The site considered here, on the Mth938-like domain-containing protein, poses a problem of mixed chemistry. It is built largely from loops, with parts of a helix and of strands alongside, and it sets acidic and basic side chains among exposed backbone groups and small nonpolar patches. A binder must compensate the polar groups it strips of water while fitting closely against the surface between them. All structures and binding outcomes described here come from structure prediction, and none has been measured.

The target sequence is: MAWEAGQGHYPYQATIDAYGDGGFRFAEMSHRGSLICLPSGMYAWHVEAAGDVTLVSLARVIESADNIDVLLIGMGPDIAAIPPEIRATLREKGVIVEAVSTGSAIRTYNVLLAENRAVGAALISVEKAR

The starting binder is an antibody Fv, numbered sequentially along each chain: VH: QVQLQQSGADLVRPGASVKLSCTASGFDLTKPFIHWVKQRPEQGLEWIGRIYAENGGAKYAPKFQDKATLTADTSSNTAYLQLSSLTSEDTAVYYCGRKSKAISWGQGTTLTVSS VL: DIVMTQSQKLMSTSVGDRVSITCKASQIVSEAVAWYQQKPGQSPKPLIYLASSRHTGVPDRFTGSGSGTDFTLTINNVQSDDLADYFCLQSFSLPMTFGAGTKLELK

In the starting model, VH R98, K99 and K101 of CDR-H3 form salt bridges with target D66, D69 and E92, respectively. CDR-H1 lies against target N67, and CDR-H2 reaches target P39, S40 and N116. VL covers the target's stretch from R91 to I96 and extends CDR-L3 to N116 and R117. This design is the first lead, and each mutant is made from, and compared with, the current lead.

The VH R50E+Y52N mutant's affinity for the target is estimated to be far lower than that of the current lead. In the lead's CDR-H2, R50 donates a hydrogen bond to the backbone of target N116, and Y52 rests against target P39 and S40. Glutamate reverses the charge and cannot donate that bond, while asparagine offers much less surface than a ring. The mutant cannot be placed reliably on the target, and the effects of the two mutations cannot be separated.

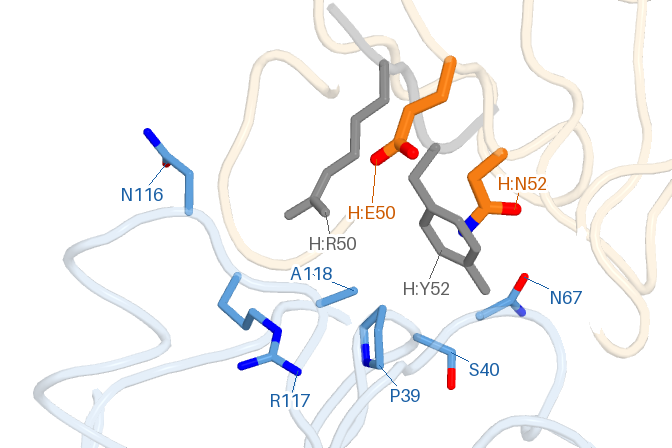
VH R50E+Y52N beside target P39, S40, N67, N116, R117 and A118, with old side chains in gray, new ones in orange and target residues in blue. Throughout, dashed lines are the polar contacts of just the one model drawn; the description keeps to bonds found in a majority of the models.

With VH Y52F alone, predicted affinity roughly matches that of the current lead. Phenylalanine stays against target S40, although the contact with P39 drops out. The tyrosine hydroxyl, which makes no hydrogen bond to the target in the lead, appears dispensable. The lead is unchanged.

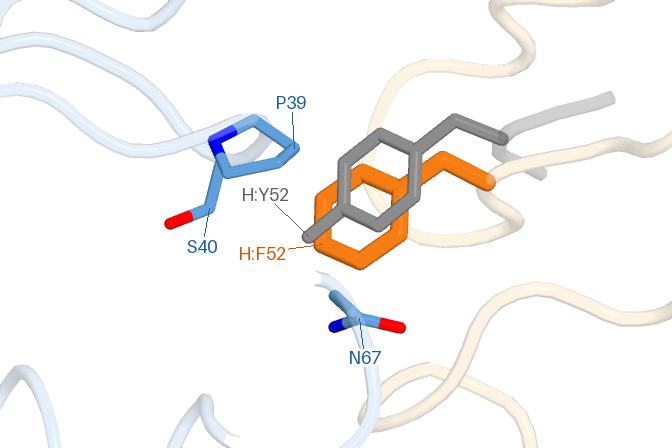
VH Y52F with target P39, S40 and N67.

VL F92Q, in CDR-L3, is predicted to give a poorer binder than the current lead. F92 lies along target R117 and hydrogen-bonds to it through the backbone. Glutamine preserves both contacts and adds another hydrogen bond, but elsewhere VH R50 loses its bond to target N116 and VH Y52 leaves target P39. An aromatic face may suit the flat, cationic guanidinium group better than a flexible amide does, and an extra hydrogen bond is no guarantee of a gain.

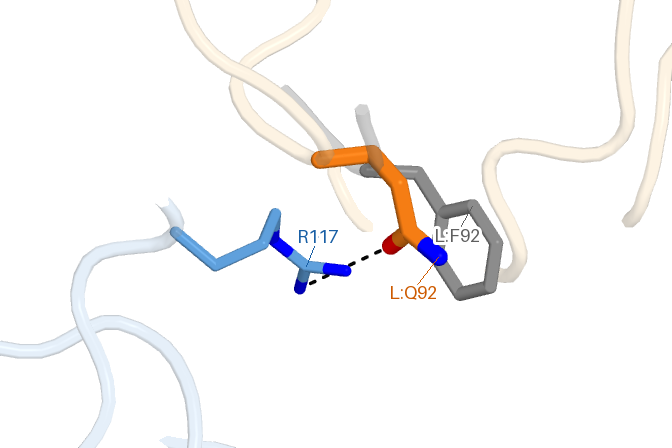
VL F92Q with target R117.

The affinity of the VH K101D mutant is estimated to fall far below that of the current lead. The lysine, in CDR-H3, forms a salt bridge with target E92. No dependable pose emerges for the mutant, but the likely explanation is that aspartate removes the ion pair and brings a second negative charge near the glutamate.

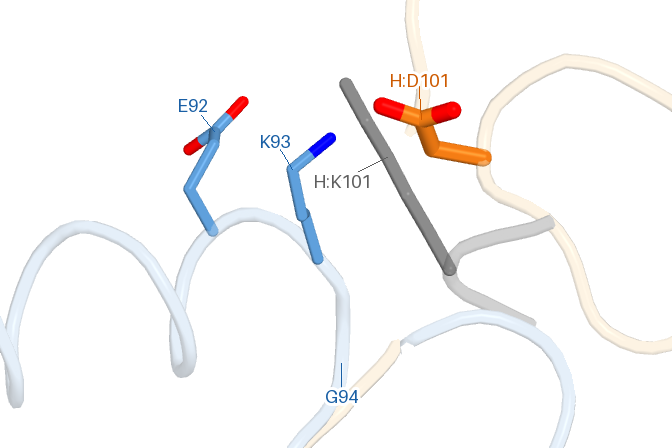
VH K101D, laid onto the lead's pose, with target E92, K93 and G94.

For VH Y52K+VL F92S, computed affinity decreases relative to the current lead. The lysine gives up target P39 and S40 and only grazes N67. The serine keeps the backbone hydrogen bond to target R117 but no longer lies against that residue. VH K99 gains a hydrogen bond to the backbone of target A65, which seems insufficient to offset the removal of two rings. Either mutation, or both, could be responsible.

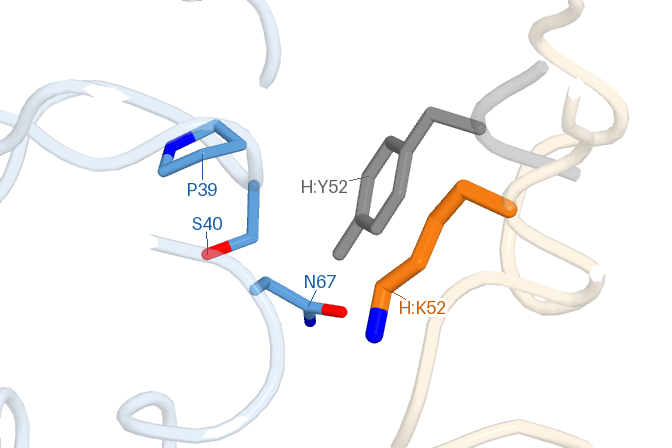
VH Y52K, one of the two mutations, with target P39, S40 and N67.

VH F33I+VL Y49A is expected to be a much poorer binder than the current lead. VH F33, in CDR-H1, covers target P39, N67 and A118 and makes a backbone hydrogen bond to N67. VL Y49, a framework residue, lies over target E92 and G94 and hydrogen-bonds to the E92 backbone. The smaller aliphatic replacements probably leave gaps under both domains, though the mutant's pose is too uncertain to show this or to say which loss matters more.

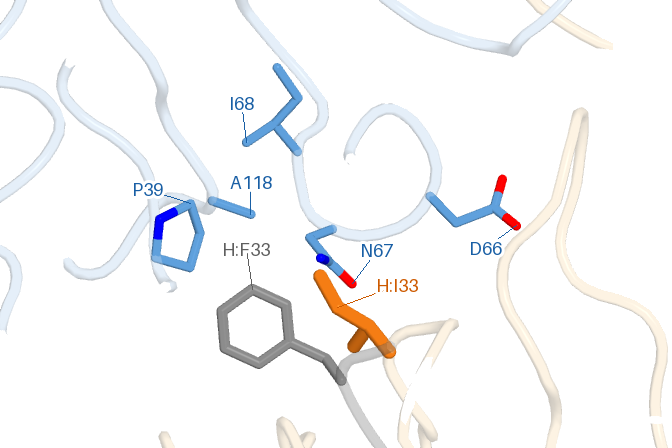
VH F33I, one of the two mutations, with target P39, D66, N67, I68 and A118.

The VH P32L+VL L50F mutant's estimated affinity is far lower than that of the current lead. VH P32 makes only marginal contact with target N67. VL L50, in CDR-L2, fits against target R91, G94 and I96 and makes a backbone hydrogen bond to R91. A rigid phenyl ring might crowd that space, and replacing a proline might alter CDR-H1, but the prediction settles on no clear arrangement that would distinguish these possibilities.

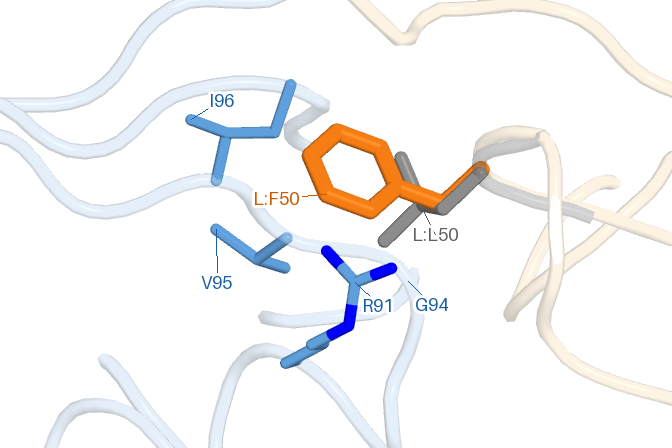
VL L50F, one of the two mutations, laid onto the lead's pose with target R91, G94, V95 and I96.

With VH Y52R+VL L94I, modelled affinity is about level with that of the current lead. Arginine retains contact with target P39 but not S40. In CDR-L3, isoleucine gives up the leucine's contact with target N116 and just brushes E115. VH K99 again gains a bond to the backbone of target A65. These shifts may balance out, and a ring is apparently not essential at VH 52. The starting design remains the lead.

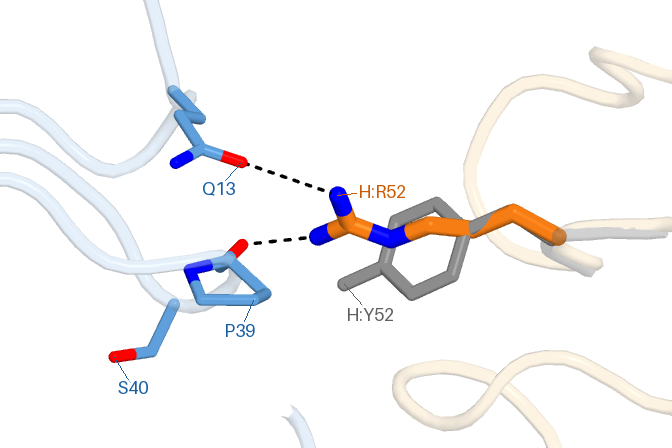
VH Y52R with target Q13, P39 and S40, the earlier binder being laid onto the mutant's pose.

VH R50T+Y52F is predicted to be a better binder than the current lead. Threonine forfeits the hydrogen bond to the backbone of target N116 and makes no persistent contact of its own, while phenylalanine covers both target P39 and S40. Since Y52F alone was about neutral, the gain points to R50T, at least alongside F52. The contacts do not explain it, although a small neutral residue might spare the cost of confining a long, charged one near target R117. The outcome of R50E+Y52N is therefore unlikely to reflect the loss of that hydrogen bond alone. Both mutations are carried forward.

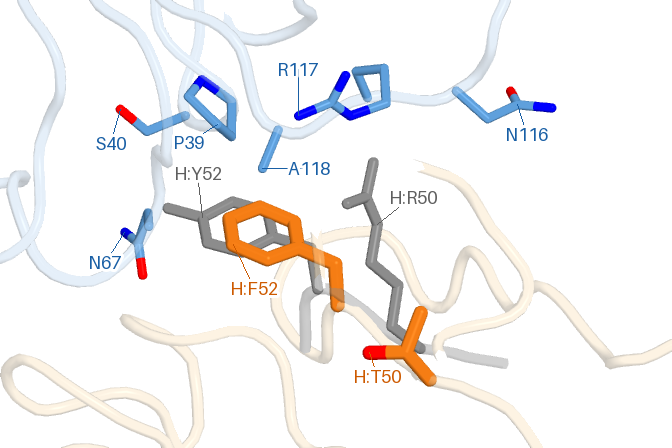
VH R50T+Y52F with target P39, S40, N67, N116, R117 and A118.

The affinity of the VH P32L mutant is estimated to be higher than that of the current lead. Where proline scarcely reached target N67, leucine lies against target D66. The added contact, or greater freedom in the CDR-H1 backbone, could account for the gain. This result casts suspicion on VL L50F in the earlier pairing, although that mutant had a different CDR-H2. P32L is retained in the new lead.

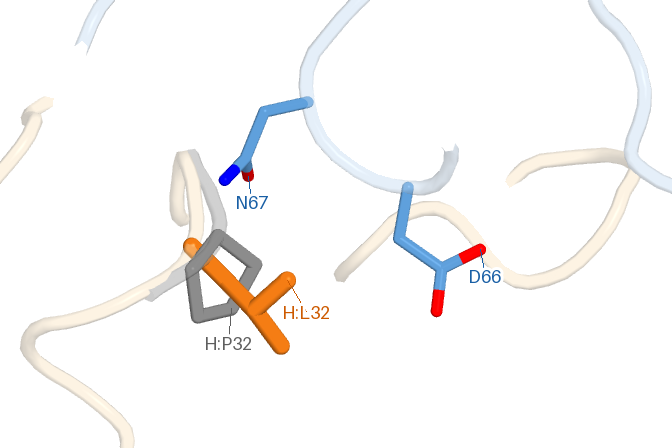
VH P32L with target D66 and N67.

For VL A32L+F92Y, predicted affinity increases relative to the current lead. The alanine in CDR-L1 has no lasting contact with the target, whereas leucine reaches target D69 and I96, plausibly filling vacant space beside the isoleucine. Tyrosine preserves the ring against target R117 and the backbone hydrogen bond. Elsewhere, VH L32 loses its contact with target D66, so that contact appears not to be essential. Neither mutation is tested alone, so the credit belongs to the pair, and both enter the lead.

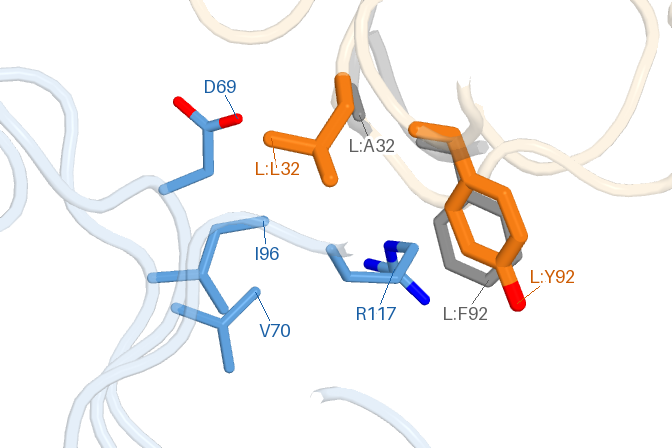
VL A32L+F92Y with target D69, V70, I96 and R117.

VH F33W is expected to bind on a par with the current lead. Tryptophan, like the phenylalanine it replaces, covers target P39 and N67 and keeps the backbone hydrogen bond to N67. The site seems to accommodate the larger ring without offering it any new partner, and the lead keeps F33.

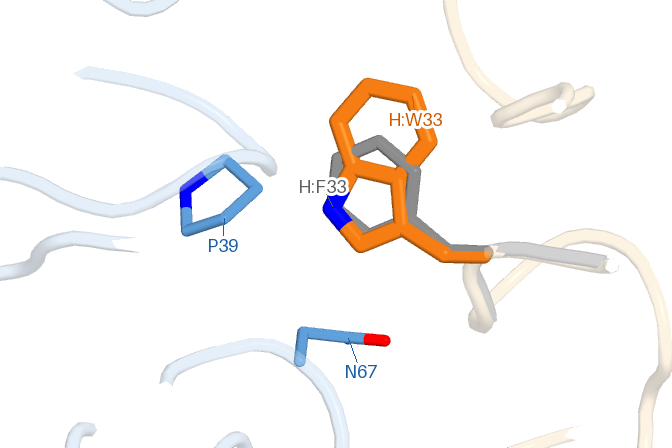
VH F33W with target P39 and N67.

The VL S53D+S91T mutant's affinity is estimated to be close to that of the current lead. In CDR-L2, aspartate turns a slight contact with target R91 into a salt bridge. In CDR-L3, threonine remains at the fringe of target D69, as serine was. Target R91 already pairs with VL E31, so a second acid may add little. Neither mutation is kept.

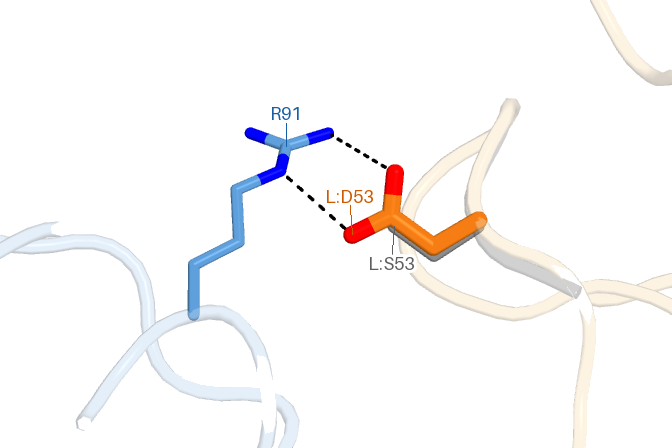
VL S53D, one of the two mutations, with target R91.

With VL S91R, computed affinity is essentially matched to that of the current lead. Arginine replaces the serine's glancing contact with a salt bridge to target D69, which already has a partner in VH K99. The new attraction may only just repay the cost of desolvating and ordering the arginine. The lead is unchanged.

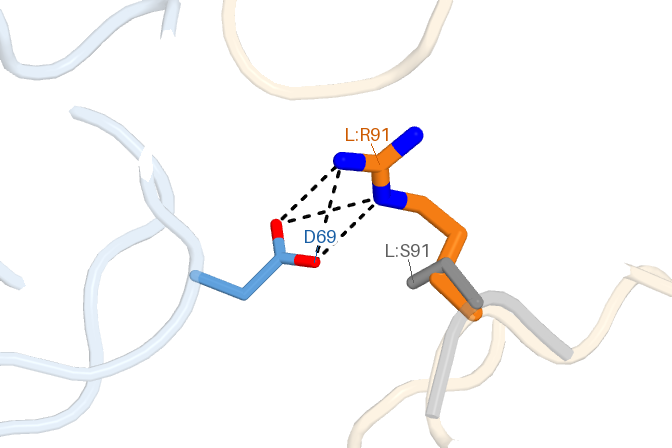
VL S91R with target D69.

The best design overall carries VH P32L+R50T+Y52F and VL A32L+F92Y. It is predicted to bind far better than the starting Fv, with a confidently modelled interface that also places VH N55 against target Y12 and within hydrogen-bonding reach of the P39 backbone.

Its sequence is: VH: QVQLQQSGADLVRPGASVKLSCTASGFDLTKLFIHWVKQRPEQGLEWIGTIFAENGGAKYAPKFQDKATLTADTSSNTAYLQLSSLTSEDTAVYYCGRKSKAISWGQGTTLTVSS VL: DIVMTQSQKLMSTSVGDRVSITCKASQIVSELVAWYQQKPGQSPKPLIYLASSRHTGVPDRFTGSGSGTDFTLTINNVQSDDLADYFCLQSYSLPMTFGAGTKLELK

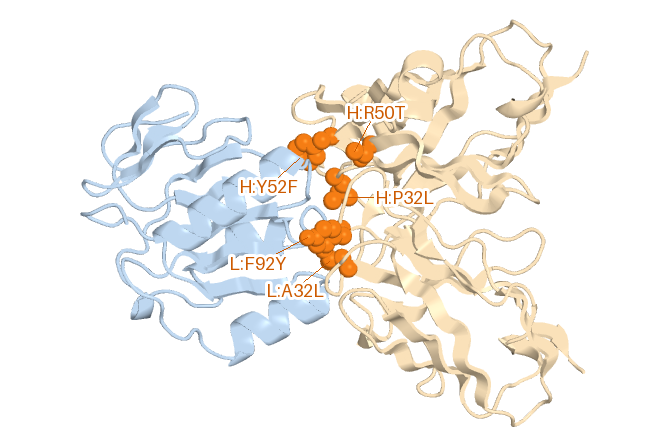
The final complex, with the target in pale blue, the binder in pale orange and the side chains that differ from the start as orange spheres.

For this target, the predictions favor a cationic CDR-H3, with VH R98, K99 and K101 facing target D66, D69 and E92, and an acid at VL 31 opposite target R91. Of these, only VH K101 is probed directly, and reversing its charge is strongly disfavored. Further salt bridges to target R91 or D69 bring no evident predicted gain. Polar contacts from VH K31 to target N67, VH K59 to target N116 and VL S52 to target R91 are also present in both the starting and final models.

Around these charges, the predictions favor closely fitted aromatic and aliphatic side chains: phenylalanine or tryptophan at VH 33 over target P39 and N67, tyrosine at VL 49 over target E92 and G94, leucines at VL 32 and 50 beside target I96, and an aromatic ring at VL 92 against target R117. Leucine is preferred to proline at VH 32, as is small, neutral threonine to arginine at VH 50 alongside F52, while VH 52 itself tolerates some variation. Replacing the ring at VL 92 with glutamine or serine is best avoided. So, on the less direct evidence of paired mutations, are an acid at VH 50, smaller side chains at VH 33 and VL 49, and a bulkier one at VL 50.